Engineer: The target is an HxlR family transcriptional regulator from Mucilaginibacter, possibly a single domain of it: MGMINVNGKVQEATCLQERAAMLDTFEALAGKWKLPILRYLSNRPDEQNTFKKIQRELGAISAKVLTQELKDLETNKLITRTVLPTKPVMVAYRVTQHGLTVIPLTDQIVQWGLNHRTELR

The starting binder is a nanobody, numbered sequentially rather than by an antibody scheme: QVQLQESGGGLVQPGGSLRLSCAASGSVFSIDFMGWYRQVPGKERELVATINDDGVAKFADSARGRFTISRGNAKNTVYLQMNNLKPEDTAVYYCWSYEEESGGEETWGQGTQVTVSS

Modelled complex:
């Protein structure tokens, strides 16, 4: 049972509140690439993570898909896109503090996926 | 391929104002950032201001408070309003654009001269 804060009081969420929270989560995180992108960036906080670097390192993601995923992640305040005053000019992508809160969820997703793969054998 | 056309440079007295304009043409995709850089001879280009496709602007410290940046409604035109100009603002000003869907490609204009001199 999830916990919710209502005007400073922590209480158990109702079934309707839990369903709504799950739908909000999917709205923010659904798709093949959003979680892999967050995980990639969170492991490289001290690197200059450009669009080209992310695309190359993730592999089989198109520029169109990567663009859409990065914009969605920024809209949900999970990453930032920053034009750096470097030579040459660079646009860098970073995970926000809010975006880092997703990382423990990705650990659970990975473990479930590994177990699921074994189950399907 | 995106092409950028600047206008609005010129000679102005200290304390004066100029408005730079830049129009992008030939873009196939949305332009994620547009902005302005400047270069003094013998030095590297430096950021002046950028603005993203949601209208969020960022400025170099030297420009903050004196310059404003905006995009036209179609998002393919960018304007730099420069107020209270100082001799230190003398430079060639370059329009810049960035397109994520092209694979993170950037485009530069040919530059327009701004000269602040008494």
């Amino acid at each position: 049972m999830g916990m919710i804060n209502v005007n400073g009081k922590v209480q158990e969420a109702t079934c309707l509140q839990e369903r709504a929270a799950m739908l909000d989560t999917f709205e923010a995180l659904a798709g093949k690439w959003k979680l892999p992108i967050l995980r990639y960036l969170s492991n490289r906080p001290d690197e200059q993570n450009t669009f080209k670097k992310i695309q190359r390192e993730l592999g089989a993601i198109s520029a169109k898909v990567l663009t859409q995923e990065l914009k969605d992640l920024e809209t949900n305040k999970l990453i930032t896109r920053t034009v750096l005053p470097t030579k040459p000019v660079m646009v860098a992508y970073r995970v926000t503090q809010h975006g880092l809160t997703v990382i423990p969820l990705t650990d659970q997703i990975v473990q479930w996926g590994l177990n699921h793969r074994t189950e399907l054998r | 391929q995106v092409q950028l056309q600047e206008s609005g440079g010129g000679l102005v007295q200290p304390g004066g104002s100029l408005r730079l304009s830049c129009a992008a043409s030939g873009s196939v995709f949305s332009i994620d950032f547009m902005g302005w850089y400047r270069q003094v001879p013998g030095k590297e280009r430096e950021l002046v201001a950028t603005i993203n496709d949601d209208g969020v602007a960022k400025f170099a410290d030297s420009a903050r408070g004196r310059f404003t940046i905006s995009r036209g409604n179609a998002k393919n035109t960018v304007y730099l309003q420069m107020n209270n100009l100082k001799p230190e603002d003398t430079a060639v000003y370059y329009c810049w654009s960035y397109e994520e869907e092209s694979g993170g490609e950037e485009t530069w204009g040919q530059g327009t001269q701004v000269t602040v001199s008494s």

Where does it sit?

Analyst: The site spans the target's helical residues F51, K52, K64, T67 and K71, strand residues R81, V83, V91 and Y93, and a loop carrying K87 and V89. It mixes positive charges with hydrophobic surface. Every structure and binding outcome here is computed, not measured.

Engineer: The first mutant combines K58S, W96M and E100I. What do the original residues touch?

Analyst: K58 in CDR2 grazes the target's R81 and T82. In CDR3, W96 rests on target V83, V89 and V91, while E100 lies against F51 and T67, forms a salt bridge with R81 and hydrogen-bonds to Y93. The mutant is predicted to bind worse, with no reliable pose. Losing the large ring or the charge could each explain it.

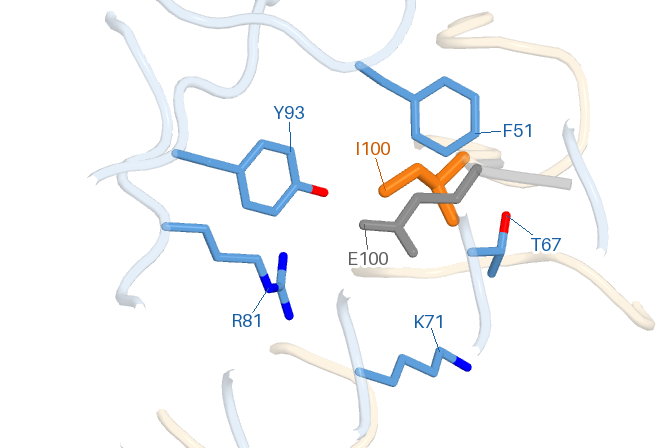
E100I is shown near target F51, R81 and Y93, with the old side chain gray, the new one orange and target residues blue. In every panel, a dashed line is a polar contact in that particular model; the text counts only contacts that most of the models share.

Engineer: What about F33G, D53Y and Y98G?

Analyst: F33 in CDR1 leans on target R81 and V83, and D53 in CDR2 pairs with K71 and R81. Y98 in CDR3 covers target V91 and hydrogen-bonds to Y93. Predicted binding is weaker, and the placement is uncertain. Aromatic packing and salt bridges go together, so the blame cannot be divided.

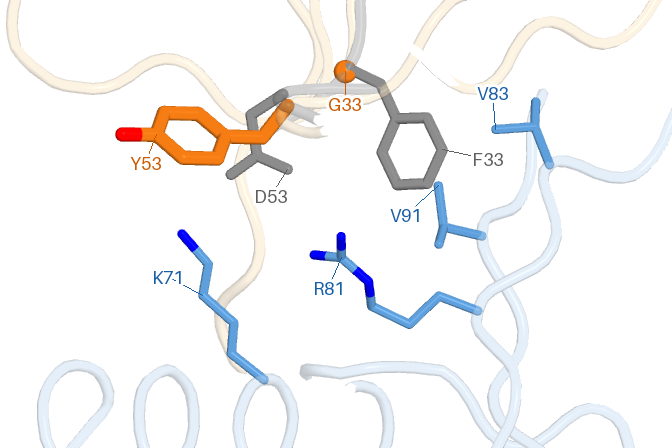
D53Y and F33G are overlaid on the earlier pose beside target K71, R81 and V83.

Engineer: And F33N with G103Q and E106M?

Analyst: Besides F33, this alters CDR3, where G103 brushes target F51, K52 and A63, and E106 brushes V89. It is predicted to bind worse and finds no convincing pose. Polar asparagine may be a poor replacement for the ring.

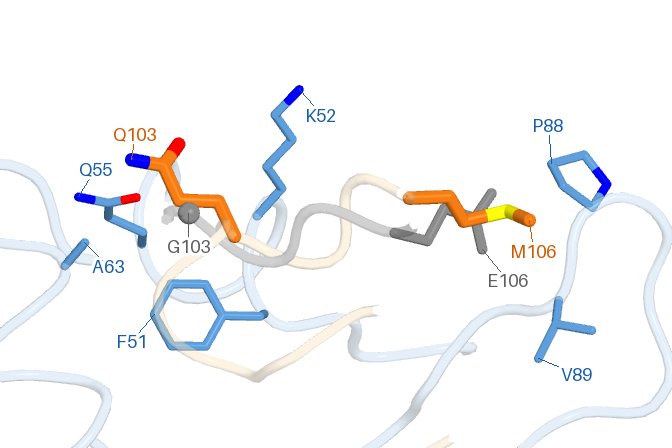
G103Q and E106M appear with target F51, K52 and V89.

Engineer: What does F33M do alone?

Analyst: It replaces the ring on target R81 and V83 with a flexible hydrophobic chain. The mutant is predicted to bind more weakly, without a dependable pose. Hydrophobicity alone seems insufficient, and the flat shape probably matters.

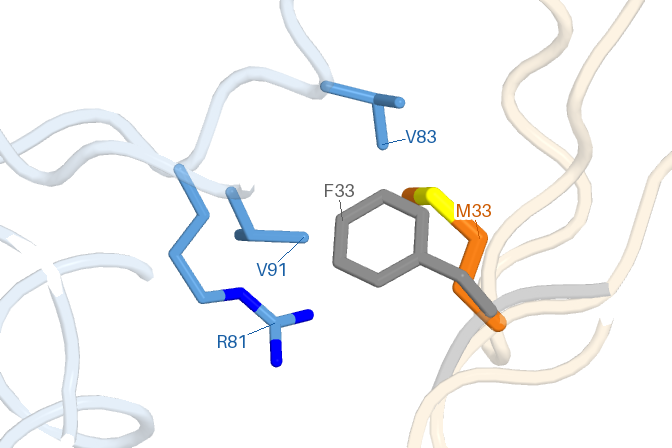
F33M is overlaid on the earlier pose beside target R81, V83 and V91.

Engineer: How about E100D with E106A?

Analyst: These shorten the acid that reaches target R81 and Y93 and trim the one near V89. The pair is predicted to bind worse, with no clear placement. Aspartate may keep the charge but lack the reach, though it is not tested alone.

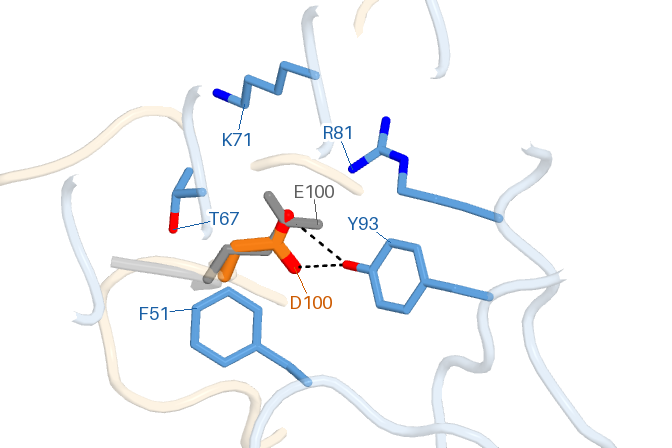
E100D is drawn among target F51, R81 and Y93.

Engineer: And F33L with T50F?

Analyst: F33 and the binder's T50, in CDR2, both sit against target V83. Weaker binding is predicted, and the pose is unresolved. A ring at 50 apparently does not make up for losing one at 33, and it may add crowding.

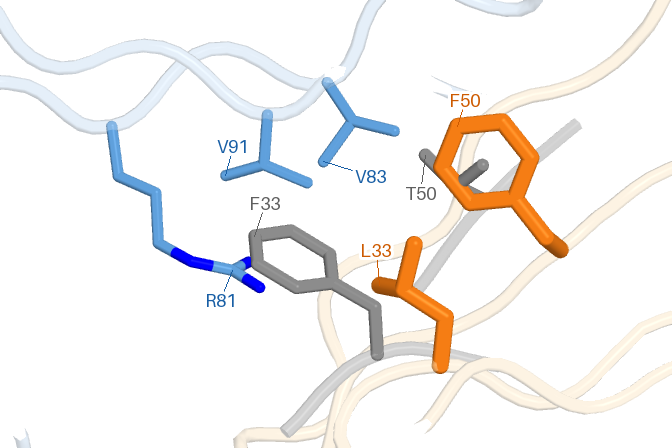
F33L and T50F appear beside target R81, V83 and V91.

Engineer: What happens with E100R?

Analyst: It reverses the charge that pairs with target R81. This mutant is predicted to bind worse than the start, still the running best, and has no trustworthy pose. Repulsion between the arginines is a likely cause.

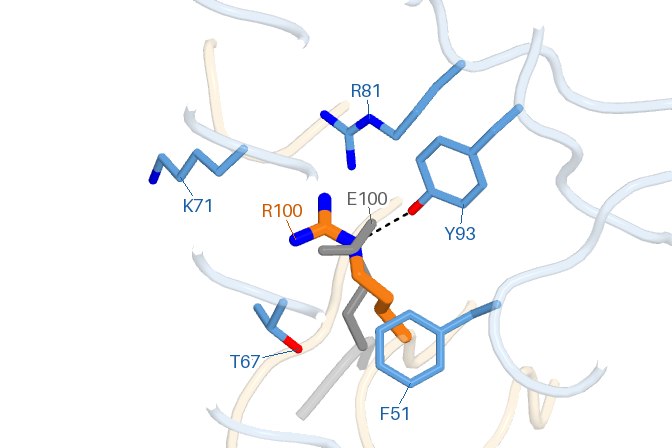
E100R is shown near target K71, R81 and Y93.

Engineer: What about E106L?

Analyst: E106 only skims target V89. The mutant is predicted to bind far more tightly and becomes the running best. Leucine also just skims V89, while framework W108 gains contact with target P88. A nonpolar residue may suit this hydrophobic loop, but the contacts hardly explain so large a gain.

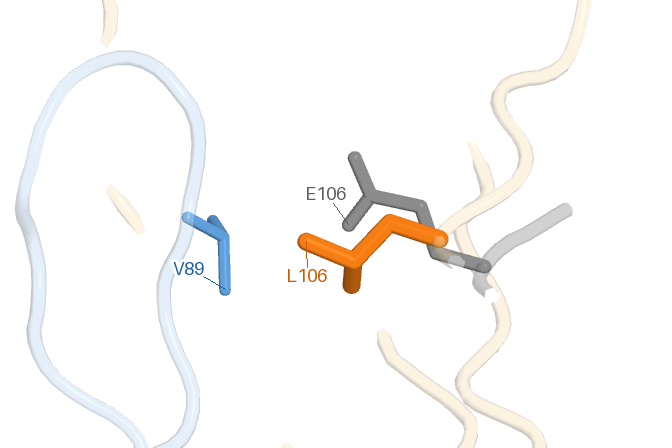
E106L is shown beside target V89.

Engineer: On that background, what does Y98E do?

Analyst: It puts an acid in place of the ring that covers target V91 and bonds to Y93. Predicted binding is far worse, with no credible pose. Even on a basic target, a charge probably cannot replace hydrophobic packing.

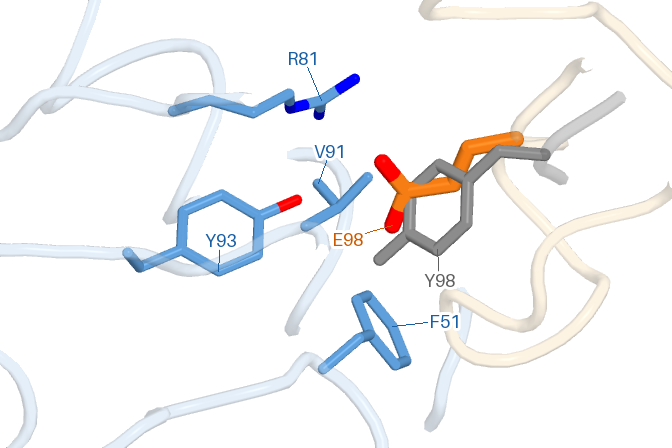
Y98E appears among target R81, V91 and Y93.

Engineer: And D32G with E105V?

Analyst: D32 in CDR1 forms salt bridges with target K71 and R81, and E105 in CDR3 pairs with K52. The mutant is predicted to bind better, so both substitutions join the running best. G32 only grazes R81, and V105 makes no lasting contact. The binder's D54 now pairs with K71, though close to the like-charged E74, and E101 packs against target T67. W96 loses target V89, and W108 loses P88. D54 may be taking over from D32, but neither substitution can be credited alone.

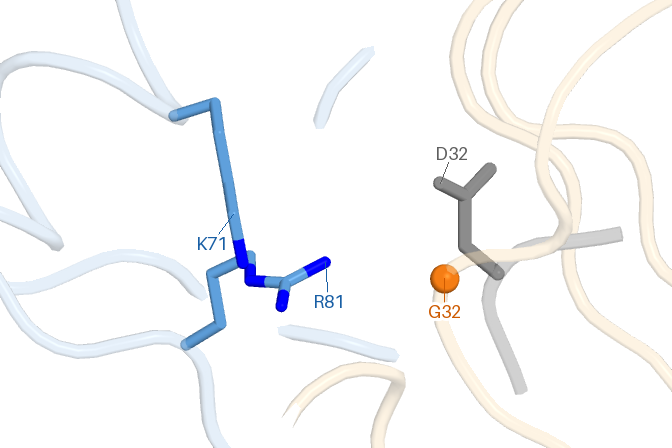
D32G is drawn with target K71 and R81.

Engineer: How do G32T, E101R and G103A fare?

Analyst: G32 lies near target R81, and G103 near F51 and K52. E101 in CDR3 rests on target K64 and T67, with a backbone hydrogen bond to T67. The mutant is predicted to bind far more weakly and has no settled pose. Arginine may be repelled by K64, or the loops may need their glycines' flexibility.

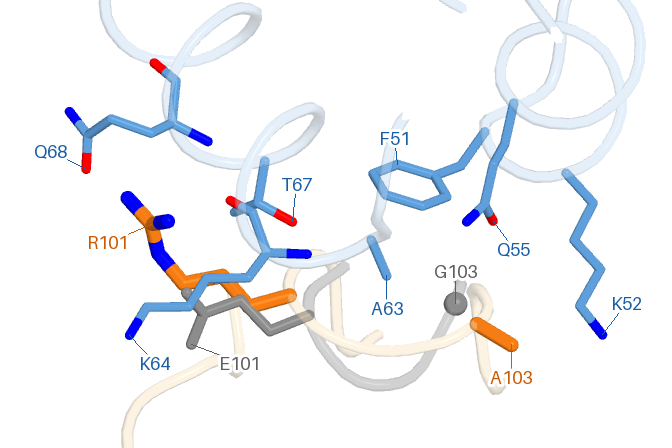
E101R and G103A are overlaid on the earlier pose near target K52, K64 and T67.

Engineer: What about G32E, W96L and E100W?

Analyst: G32 brushes target R81, W96 rests on V83, and E100 bonds to R81 and Y93 while packing on F51 and T67. Far worse binding is predicted, without a reliable placement. As in every substitution tried at 100, the glutamate's pairing with R81 is sacrificed, though the other changes may contribute.

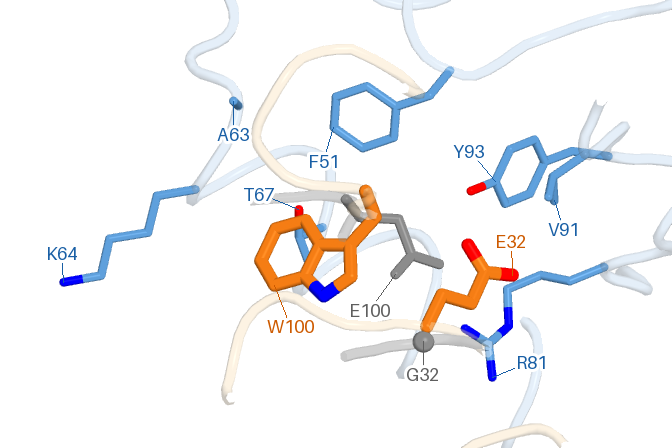
E100W and G32E are overlaid on the earlier pose near target F51, R81 and Y93.

Engineer: And D54G, G103D and L106I?

Analyst: D54 in CDR2 pairs with target K71, G103 grazes K52 and its neighbors, and L106 now packs against V89. This mutant is predicted to bind worse. D103 meets K52, I106 keeps V89, and the binder's N52 gains a hydrogen bond to target E74. However, neither position 53 nor 54 still forms a salt bridge with K71, and Y98 loses its bond to target Y93. Leaving K71 without those partners may outweigh the gains.

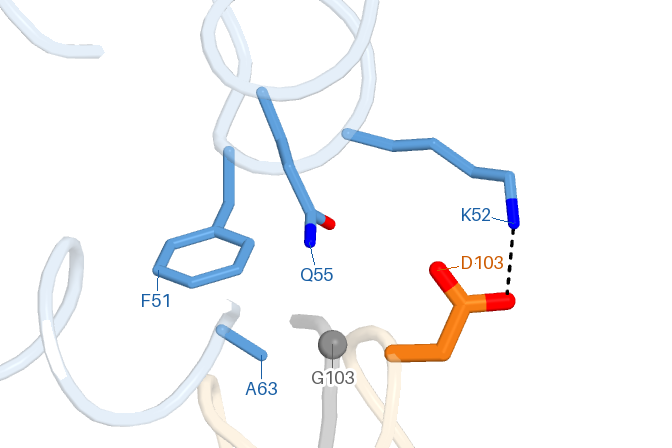
G103D is shown near target F51, K52 and A63.

Engineer: What do A57P, K58N and G104D do?

Analyst: In CDR2, A57 has no consistent contact and K58 brushes target T82. G104 in CDR3 skims target F51 and K52. The mutant is predicted to bind more tightly and becomes the running best. P57 and N58 make no stable contact, but D104 packs on F51 and hydrogen-bonds to the target's T50 and the backbone of F51 and K52. Aspartate suits exposed backbone amides at a helix start, a plausible but unisolated explanation. W96 regains target V89, while Y98 adds M90 and trades its Y93 bond for one to the V91 backbone.

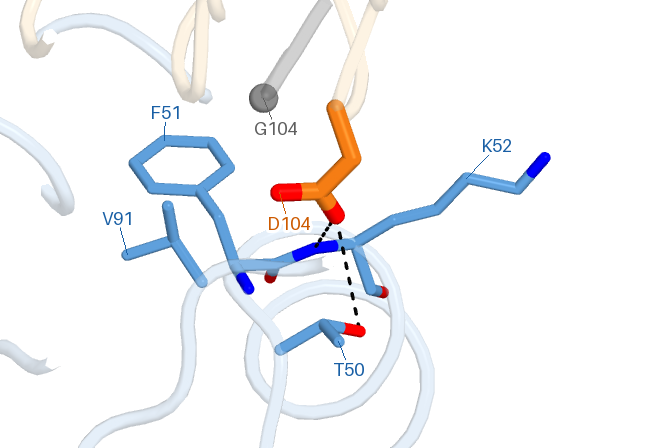
G104D appears with target T50, F51 and K52.

Engineer: How about S30N?

Analyst: S30 in CDR1 has no regular contact with the target. Predicted binding is about the same, so the running best keeps serine. Asparagine makes no lasting contact either, which probably explains the indifference.

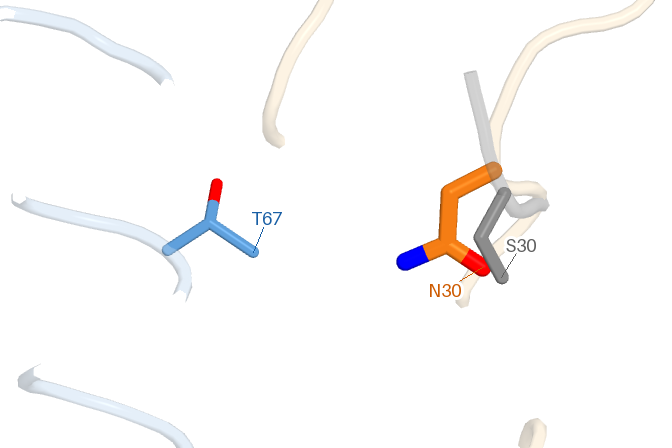
S30N is drawn with target T67.

Engineer: And F33Y, N52E and D104P?

Analyst: F33 covers target R81, V83 and V91, N52 in CDR2 grazes E74 and R81, and D104 bonds to the helix start. The mutant is predicted to bind far worse, with its pose undetermined. Proline cannot make those side-chain bonds, glutamate may repel E74, and the added hydroxyl may not fit.

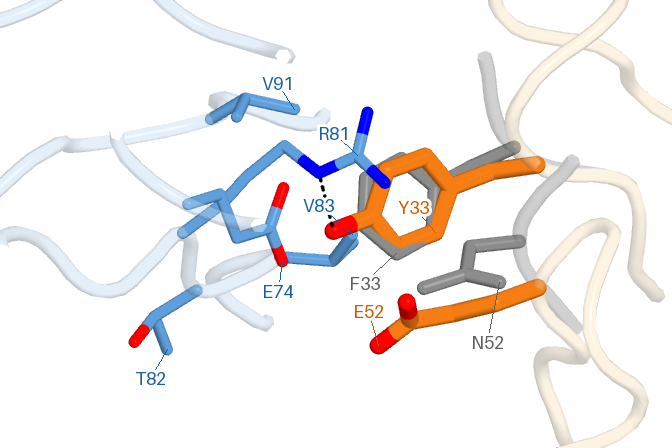
F33Y and N52E appear near target E74, R81 and V83.

Engineer: What about G32S, D53Y and Y98W?

Analyst: G32 skims target R81, D53 pairs with K71 and R81, and Y98 lies on M90 and V91, bonding to the V91 backbone. Much weaker binding is predicted, and no convincing pose emerges. Losing D53's charge or enlarging the ring at 98 could be responsible.

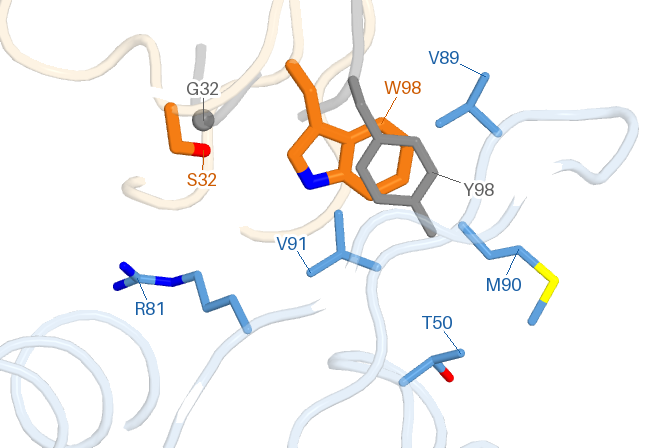
Y98W and G32S are shown with target R81, M90 and V91.

Engineer: Which design is best overall?

Analyst: The one carrying D32G, A57P, K58N, G104D, E105V and E106L. It is predicted to bind far better than the start, with a moderately confident interface: QVQLQESGGGLVQPGGSLRLSCAASGSVFSIGFMGWYRQVPGKERELVATINDDGVPNFADSARGRFTISRGNAKNTVYLQMNNLKPEDTAVYYCWSYEEESGDVLTWGQGTQVTVSS

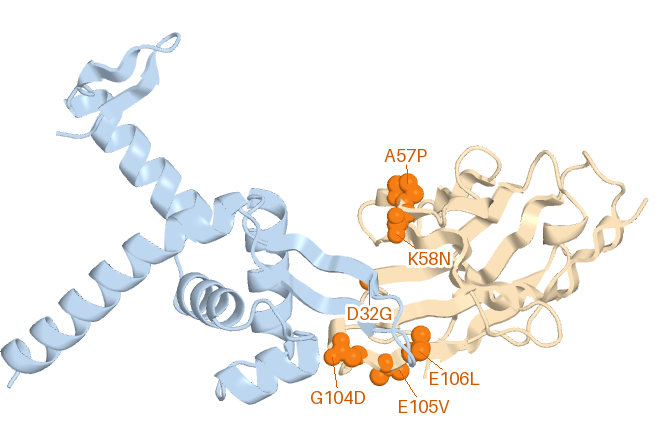
The final complex shows the target in pale blue and the binder in pale orange, with side chains that differ from the start as orange spheres.

Engineer: So what does this target want from a binder?

Analyst: The predictions favor aromatic side chains, F33, Y37, W96 and Y98, over the target's V83, V89, M90 and V91. Around them they favor well-placed acids: D53 and D54 at target K71, D53 and E100 at R81, E44 at K87, and D104 at the helix start by F51. Leucine is preferred to glutamate at 106, near V89.

Single substitutions argue against methionine at 33, an acid at 98 and a positive charge at 100, while evidence from combined substitutions is less certain. Not every salt bridge is needed, since the acids at 32 and 105 can go together, but the predictions favor keeping acidic partners for target K71 and R81 beside an intact aromatic patch.